# A Minibinder Against a Bacillota Peptidoglycan Recognition Protein

The target is a member of the peptidoglycan recognition protein family from Bacillota, and the sequence used may represent a single domain of it.

Target sequence: MLKQQLINSSKYDVKCPYEMNPEGICIHNTANDASAQNERDNVNREDNNAEVSFHIAIDDIESIQLIPFNRNTWHAGDGGSGQGNRRYISIEICYSKSGGDRLNKVEAMAARVAAKLLKDYGWGIDKVKAHRDFSNKNCPHRTDMNNLKQMIQSKLNG

The starting design, a helical minibinder of 64 residues: VSAPALQTMNLFSALRRKYRRIPDPGEQRAAVLADIRALLGADFDLYARLYDSYQRQDFEPLEQ

Co-folded model of the target and the binder:
């Protein structure tokens, strides 16, 4: 289940300043072992004015939407006008530093969330992208995108 | 993220916002780097590299 826990609207000018009509989903690994709640709370900190943000953080127990889908996030490393930053819903897969069985559970939950978003928007699997599709970074570094897409497609067919 | 890394990220984001109206990405970068040179002089080469890492969402160098 995708829980909404939106960041304070006072953060929007920094974290999500532009209106967005989504065109797809961009998958990331956090490359750390913080929970989804910790990832959301870090973006929302009073003293965090960095242009680093994402729409959804997913861990092995919950999925949190922290920014509305009609606003951009700073996730793709492709600049202020980049297609990834301005048009794609960003999902951060947590517990991706240590990996292992916990990450496998997070990836299964991420596949369920992504499949529901694709259904809601009328998109196919071709709308699922990775950070590396938009800029030069090895991200996601643990999640196999072909394997994840197969899981997502399976849930679309079901 | 460490407090020093966050302070650096905050600075870089503030400089980027200062020059957001510059439409050319290369020109915008040059303006940010000029401010970094003025603010951080002797450490300019390090912070120029950190800025480029930040732009591509590579945060590990900022923790060091």
């Amino acid at each position: 289940m995708l829980k909404q826990q939106l960041i304070n609207s006072s953060k929007y000018d920094v974290k999500c300043p532009y209106e967005m009509n989504p065109e797809g989903i961009c998958i990331h690994n956090t490359a750390n072992d913080a929970s989804a709640q910790n990832e959301r709370d870090n973006v929302n900190r009073e003293d965090n004015n960095a242009e680093v943000s994402f729409h959804i953080a997913i861990d092995d127990i919950e999925s949190i939407q922290l920014i509305p889908f009609n606003r951009n996030t700073w996730h793709a490393g492709d600049g202020g006008s980049g297609q990834g930053n301005r048009r794609y819903i960003s999902i951060e897969i947590c517990y991706s530093k240590s990996g292992g069985d916990r990450l496998n559970k997070v990836e299964a939950m991420a596949a369920r969330v992504a499949a529901k978003l694709l259904k809601d928007y009328g998109w196919g699997i071709d709308k699922v992208k990775a950070h590396r599709d938009f800029s030069n970074k090895n991200c996601p570094h643990r999640t196999d995108m072909n394997n994840l897409k197969q899981m997502i497609q399976s849930k679309l067919n079901g | 993220v460490s407090a020093p890394a966050l302070q650096t990220m905050n600075l870089f984001s503030a400089l980027r916002r200062k020059y957001r109206r510059i439409p050319d990405p290369g020109e915008q970068r040059a303006a940010v780097l000029a401010d970094i040179r003025a603010l951080l002089g002797a450490d300019f080469d390090l912070y120029a590299r950190l800025y480029d890492s930040y732009q591509r969402q590579d945060f590990e160098p900022l923790e060091q």

The site consists mostly of target loops, including R45, the stretch from D47 to V52, W74 to G77, and K137, with V14 and H131 contributed by helices. The binder's first helix lies along D47 to E51, while binder residues Y54, Q57 and F59 meet V52 and the region around H75 and H131.

All structures and binding effects described here are computed, and none is measured. In each trial a script makes substitutions in the template, meaning the best design so far. Substitutions always refer to the binder.

## The first helix and the region around the third

Trial 1 introduces A38E+Q57E, and the variant's predicted engagement with the target fades sharply. In the template, A38 on the second helix has no lasting target contact, whereas loop residue Q57 rests against target H75 and H131 and hydrogen bonds through its backbone to K137. The variant cannot be placed reliably. A charged group may be costly at position 57, but the two glutamates cannot be judged separately.

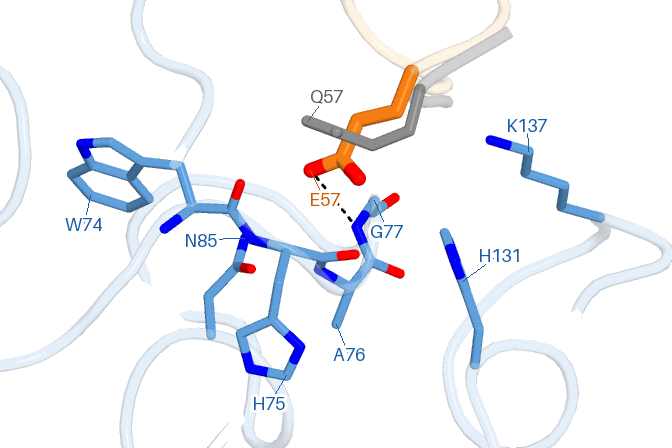
Q57E near target H75, H131 and K137, with the old side chain in gray, the new one in orange and target residues in blue. Here and below, any dashes link polar atoms that lie close in one sampled model; the discussion ignores those that don't recur across predictions.

In trial 2, L6Y, when placed in the template, shifts predicted binding very unfavorably. L6, near the start of the first helix, lies against target D47 and N48. With tyrosine the binding mode becomes uncertain, perhaps because a long, rigid ring fits poorly against this loop.

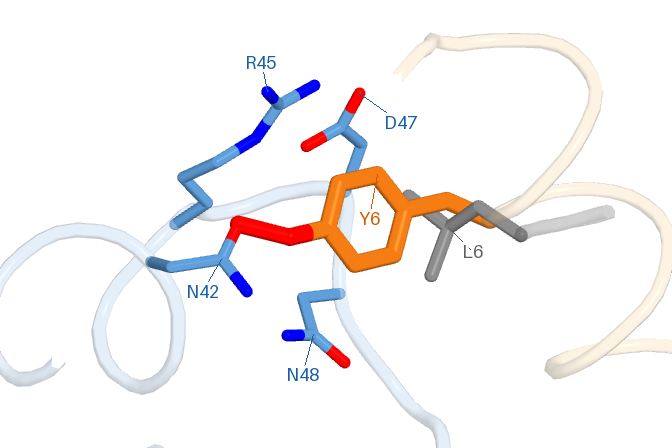
L6Y beside target R45, D47 and N48.

Trial 3 tests Y54M, whose modelled grip on the target is much looser than before. Y54, on the third helix, hydrogen bonds to the backbone of target E51 and leans on V52. Methionine has neither the hydroxyl nor the flat ring, and either loss could explain why no dependable complex emerges.

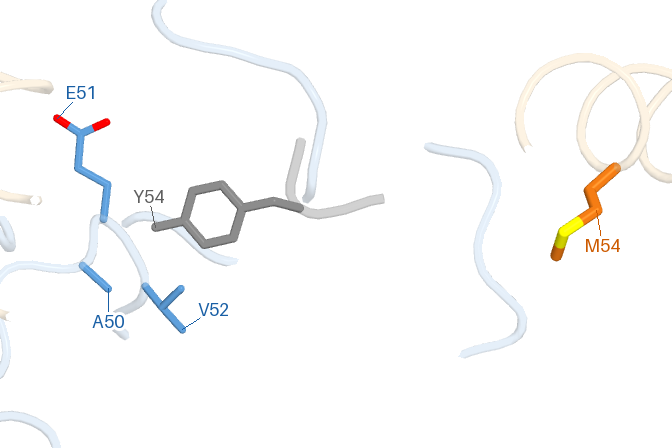
Y54M, laid onto the earlier design's pose, near target A50, E51 and V52.

Trial 4 makes N10V+S13V, which according to the structural model greatly decreases binding. In the first helix, N10 hydrogen bonds to the target backbone at D47, N49 and A50, and S13 does so at E51 while touching A50. Valine side chains cannot form such bonds. The variant's position is unresolved, plausibly because exposed loop backbone needs polar partners, although the share of each substitution is unknown.

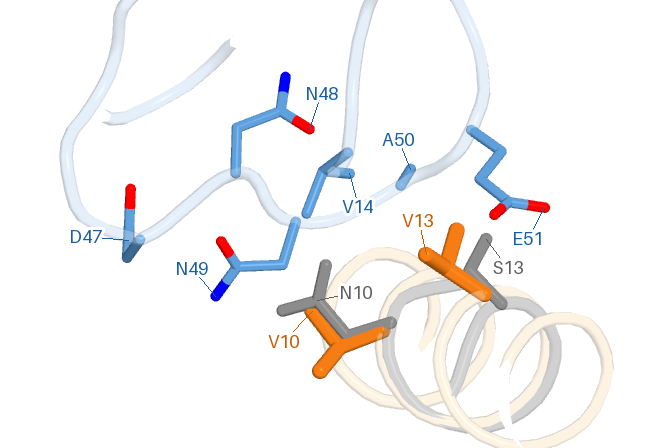
N10V+S13V, laid onto the earlier design's pose, along target D47 to E51.

Trial 5 flags R16E+R56N for a possible affinity loss. R16 on the first helix forms a salt bridge with target E51, while R56 on the third only grazes G77, H131, N136 and K137. The variant has no trustworthy placement. Repulsion between E16 and target E51 is the likelier cause, though it is not isolated.

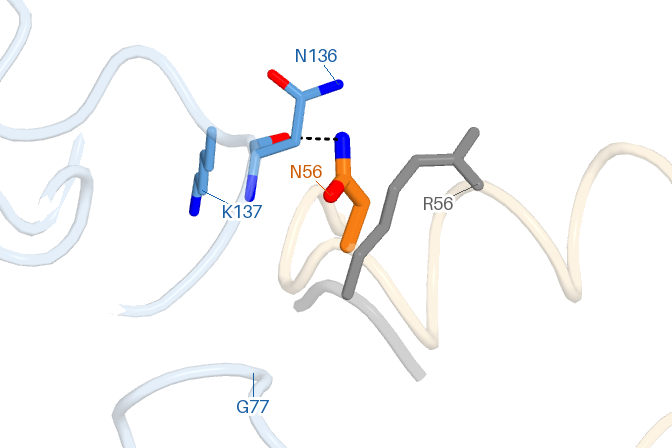
R56N near target G77, N136 and K137.

The binder of trial 6 carries Y54L+R56E and is predicted to underperform the template by a wide margin. Leucine removes the ring that meets target V52 and the hydroxyl that reaches E51, and glutamate reverses a peripheral charge near target K137. No clear arrangement is found. The result resembles that of Y54M, so position 54 could account for it alone.

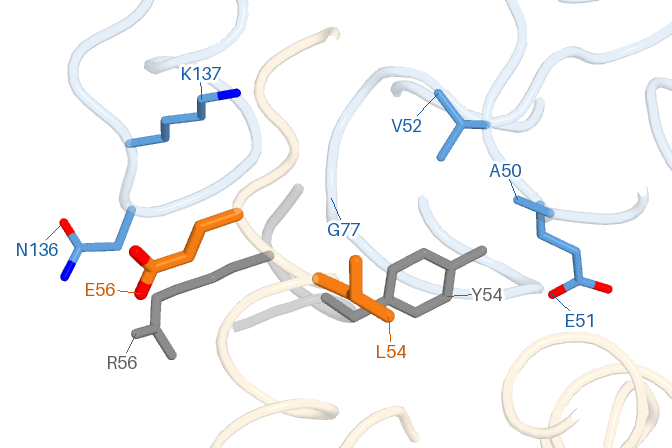
Y54L+R56E with target E51, V52, N136 and K137.

With R16E+Q55R in trial 7, engagement with the target likely falls steeply. Q55 on the third helix merely brushes target G77, whereas R16E again puts an acid in place of a salt bridge partner for E51. The complex is again poorly defined. The shared R16E is suspect, but the larger loss suggests that the accompanying substitution also matters.

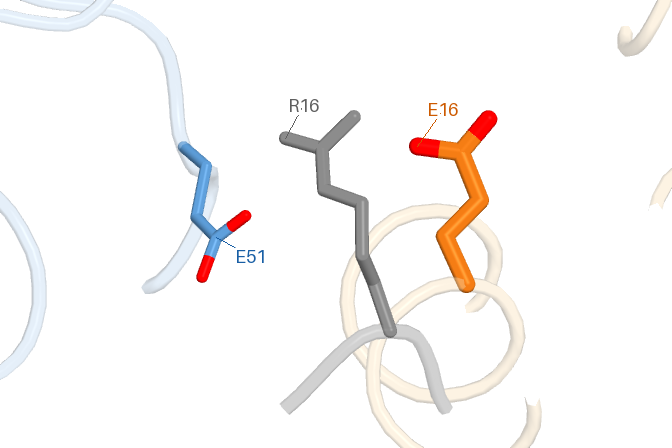
R16E opposite target E51.

In trial 8, L6V+F59Y moves computed binding strongly in the unfavorable direction. Valine shortens the side chain facing target D47 and N48 and is less suited to a helix. Tyrosine adds a hydroxyl to F59, on the fourth helix, which sits against the nonpolar target V52. Either could be responsible, and the variant yields no credible geometry to distinguish them.

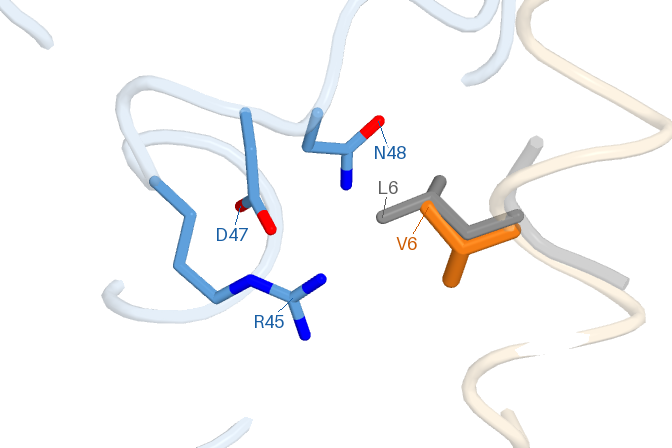
L6V beside target R45, D47 and N48.

Trial 9 combines Y54F+Q57D, and the predicted grip is tighter than before. F54 gives up the hydrogen bond to target E51 and only skims V52. D57 leaves target H75 but keeps H131 and the backbone bond to K137, and it now touches G77 and hydrogen bonds to its backbone. Binder R20 also gains contact with target W74.

Neither substitution can be credited alone. The hydroxyl at 54 is evidently dispensable in this combination, which suggests that methionine and leucine lacked the ring's shape. An acid is also tolerated at 57, so charge alone is unlikely to explain trial 1. Both substitutions enter the template.

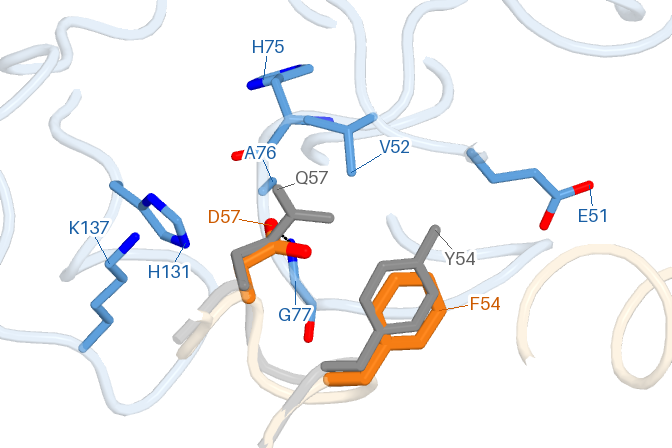
Y54F+Q57D among target E51, V52, G77, H131 and K137.

## The basic residues and the loop at position 57

Trial 10 introduces R20E+F59Y, which the model expects to decrease binding severely. R20, in the loop after the first helix, forms a salt bridge with target E51 and lies against W74. Glutamate would repel E51, and tyrosine again brings a polar group toward target V52. The variant has no settled position, and both explanations remain open.

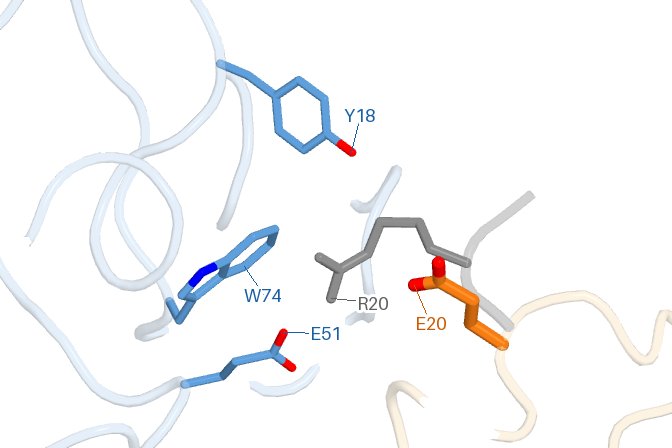
R20E near target Y18, E51 and W74.

Trial 11, R16K+R17K, signals a large possible affinity loss. Both arginines of the first helix form salt bridges with target E51, and R16 also hydrogen bonds to its backbone. Lysine preserves the charge, yet the variant cannot be positioned with confidence. At least one of these positions probably needs the reach and the broad hydrogen bonding surface of arginine's guanidinium group.

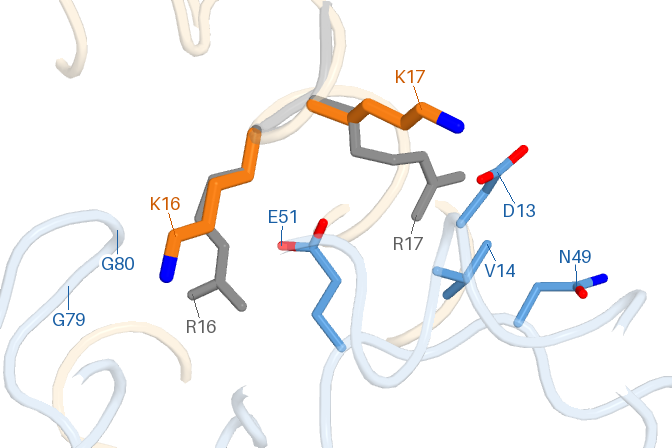
R16K+R17K, laid onto the earlier design's pose, near target V14, N49 and E51.

In trial 12 the binder carries D57M and is predicted to outperform the template substantially. Methionine gives up aspartate's hydrogen bond to target G77 but lies across H75, A76, G77 and H131, retaining the backbone bond to K137. Binder R16 loses some close contact with target E51.

Because this is a single substitution, the gain belongs to position 57. A flexible, unbranched, nonpolar side chain can plausibly follow the surface formed by histidine rings and small residues without the cost of burying a charge. M57 is carried forward.

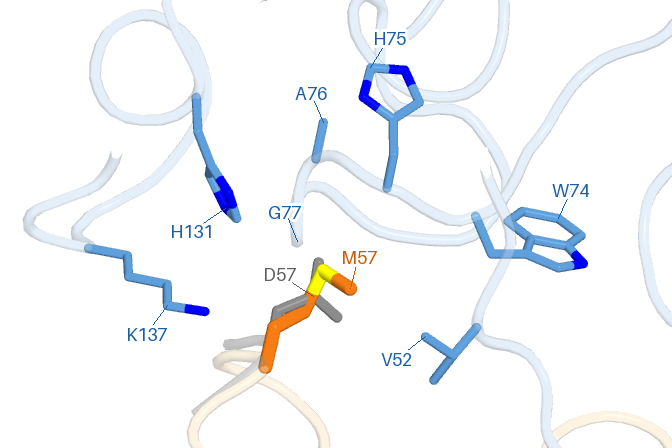
D57M among target H75, A76, G77, H131 and K137.

Trial 13 makes Q55G+F59H, and predicted engagement weakens greatly. Q55 has only a marginal contact with target G77, but glycine may destabilize the third helix. Histidine offers target V52 a smaller, more polar ring than phenylalanine. With the variant's placement in doubt, the two effects cannot be separated.

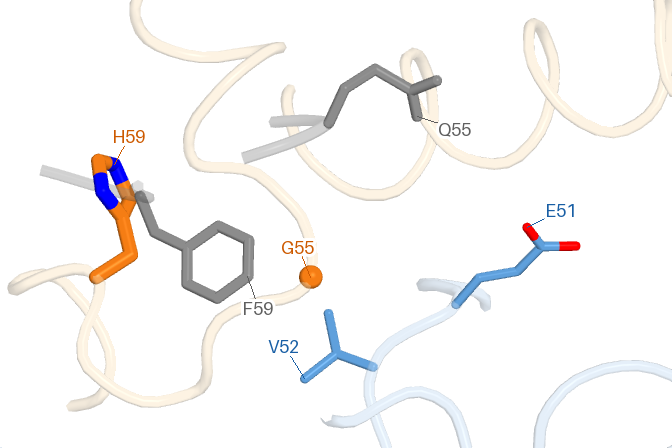
Q55G+F59H near target E51 and V52.

In trial 14, R20Y shifts modelled binding unfavorably. The arginine's salt bridge to target E51 and its contact with W74 give way to a glancing touch on Y18. Binder R16 also loses its hydrogen bond to the E51 backbone, and R17 its contact with target V14. Arginine at 20 thus appears to help its neighbors stay seated as well as supplying charge.

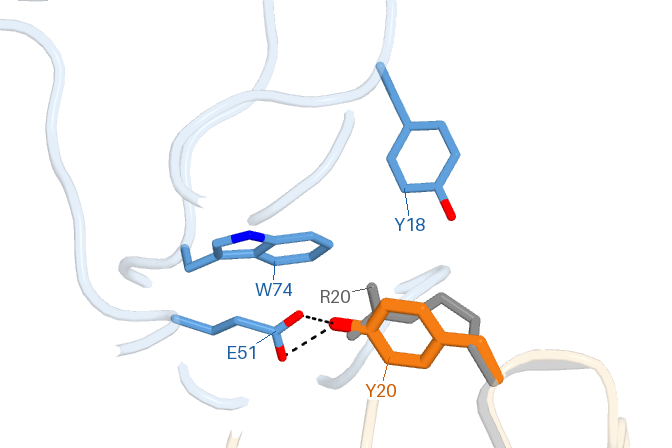
R20Y with target Y18, E51 and W74.

## The polar loop edge and the surface around target V52

Trial 15 tests L6F+R56K, whose computed grip is looser than the template's. F6 meets target D47 and N48 as leucine does, and K56 grazes K137 as arginine does. These contacts do not explain the loss, although it is consistent with the earlier result for an aromatic ring at position 6.

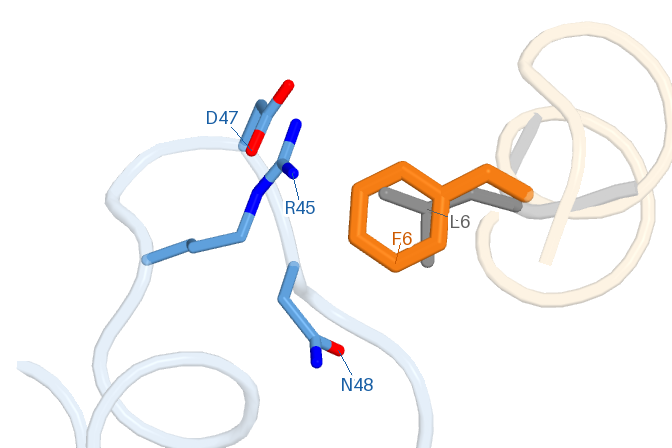
L6F beside target R45, D47 and N48.

Trial 16 makes L6Q+L46E, which according to the model increases binding. Q6 gives up leucine's contact with target D47, stays against N48, and hydrogen bonds to R45 and N48. Binder R16 regains its close contact with target E51. Position 46, on the third helix, makes no lasting target contact with either side chain.

A flexible amide seems a better match for this polar edge than the nonpolar or aromatic side chains tried, although an indirect contribution from E46 cannot be excluded. Both substitutions join the template.

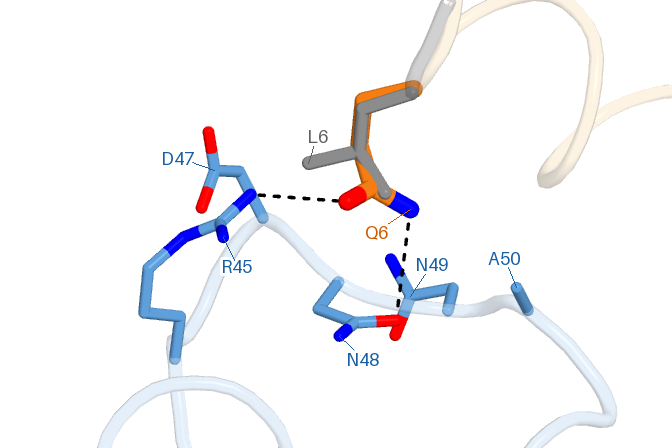
L6Q with target R45, D47 and N48.

Trial 17 marks F59L as a possible affinity loss. Leucine still touches target V52, but binder M57 gains contact with V52 while losing A76 and G77, and binder M9 loses target A50. The phenyl ring probably fills space that leucine cannot, helping to hold M57 over the adjacent loop.

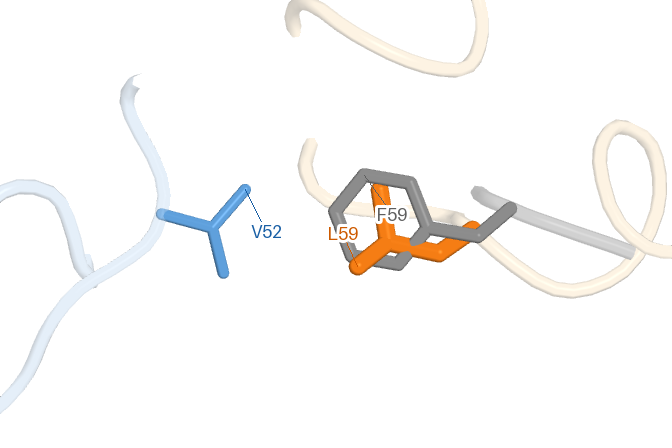
F59L against target V52.

The binder of trial 18 carries M57W+F59V and is expected to bind far less well than the template. Tryptophan places a bulky, rigid ring where methionine follows target H75 to G77, and valine further shrinks the side chain facing V52. No reliable complex results. Given the effect of F59L, valine could explain part of the loss, so tryptophan's own cost is unknown.

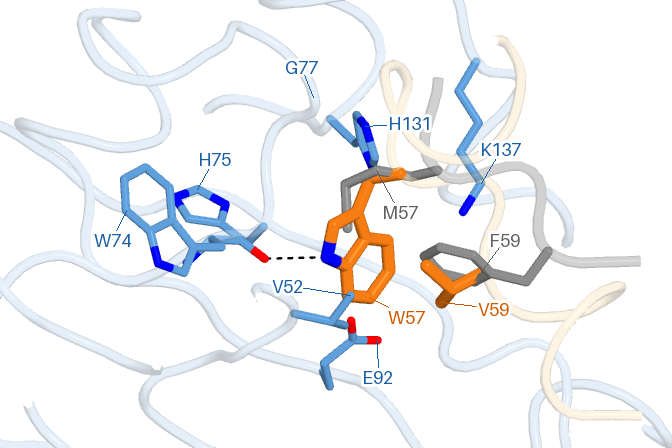
M57W+F59V among target V52, H75, G77 and H131.

Trial 19 introduces R16H+M57V, and engagement with the target likely drops markedly. Histidine is shorter than arginine and mostly uncharged, making it a poor partner for target E51. Valine probably lacks the length to span target H75, A76, G77 and H131. The binding mode is uncertain, and either substitution may be responsible.

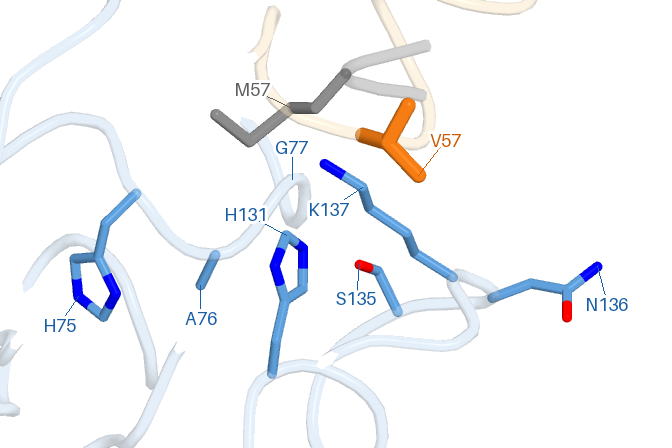
M57V near target H75, A76, G77 and H131.

## What the target asks of a binder

The best design is that of trial 16, which differs from the start by L6Q+L46E+Y54F+Q57M. Its predicted binding is far better than the starting design's, and its interface is modelled with confidence.

Final sequence: VSAPAQQTMNLFSALRRKYRRIPDPGEQRAAVLADIRALLGADFDEYARLYDSFQRMDFEPLEQ

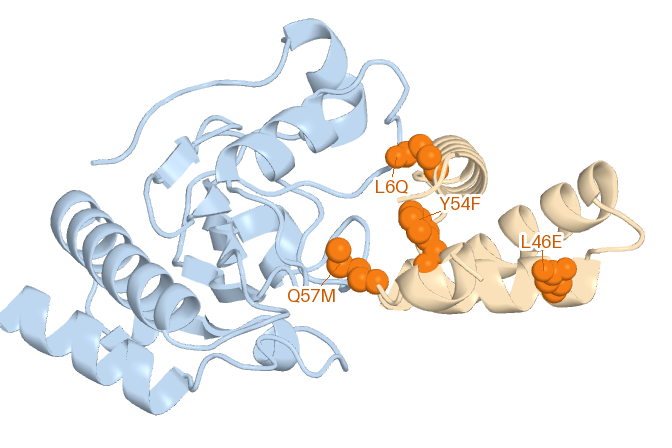
The whole final complex, with the target in pale blue, the binder in pale orange and side chains that differ from the start as orange spheres.

Along the first helix, the predictions favor polar side chains that hydrogen bond to the target loop: Q6 for R45 and N48, and N10 and S13 for the backbone between D47 and E51, with M9 resting on A50. They favor arginines around target E51, where binder R16 and R17 form salt bridges. Arginine is also preferred at 20, although in the final model it lies against target Y18 instead of bridging to E51.

On the other side of the interface, the predictions favor phenyl rings at binder positions 54 and 59 against target V52. The clearest gain from a single substitution comes from methionine at 57, which covers target H75 to G77 and H131 while its backbone bonds to K137.

Single substitutions argue against tyrosine at 6 or 20, methionine at 54 and leucine at 59. Paired substitutions argue, less conclusively, against acids facing target E51, lysines replacing both R16 and R17, valines at 10 and 13, polar rings at 59, and tryptophan or valine at 57.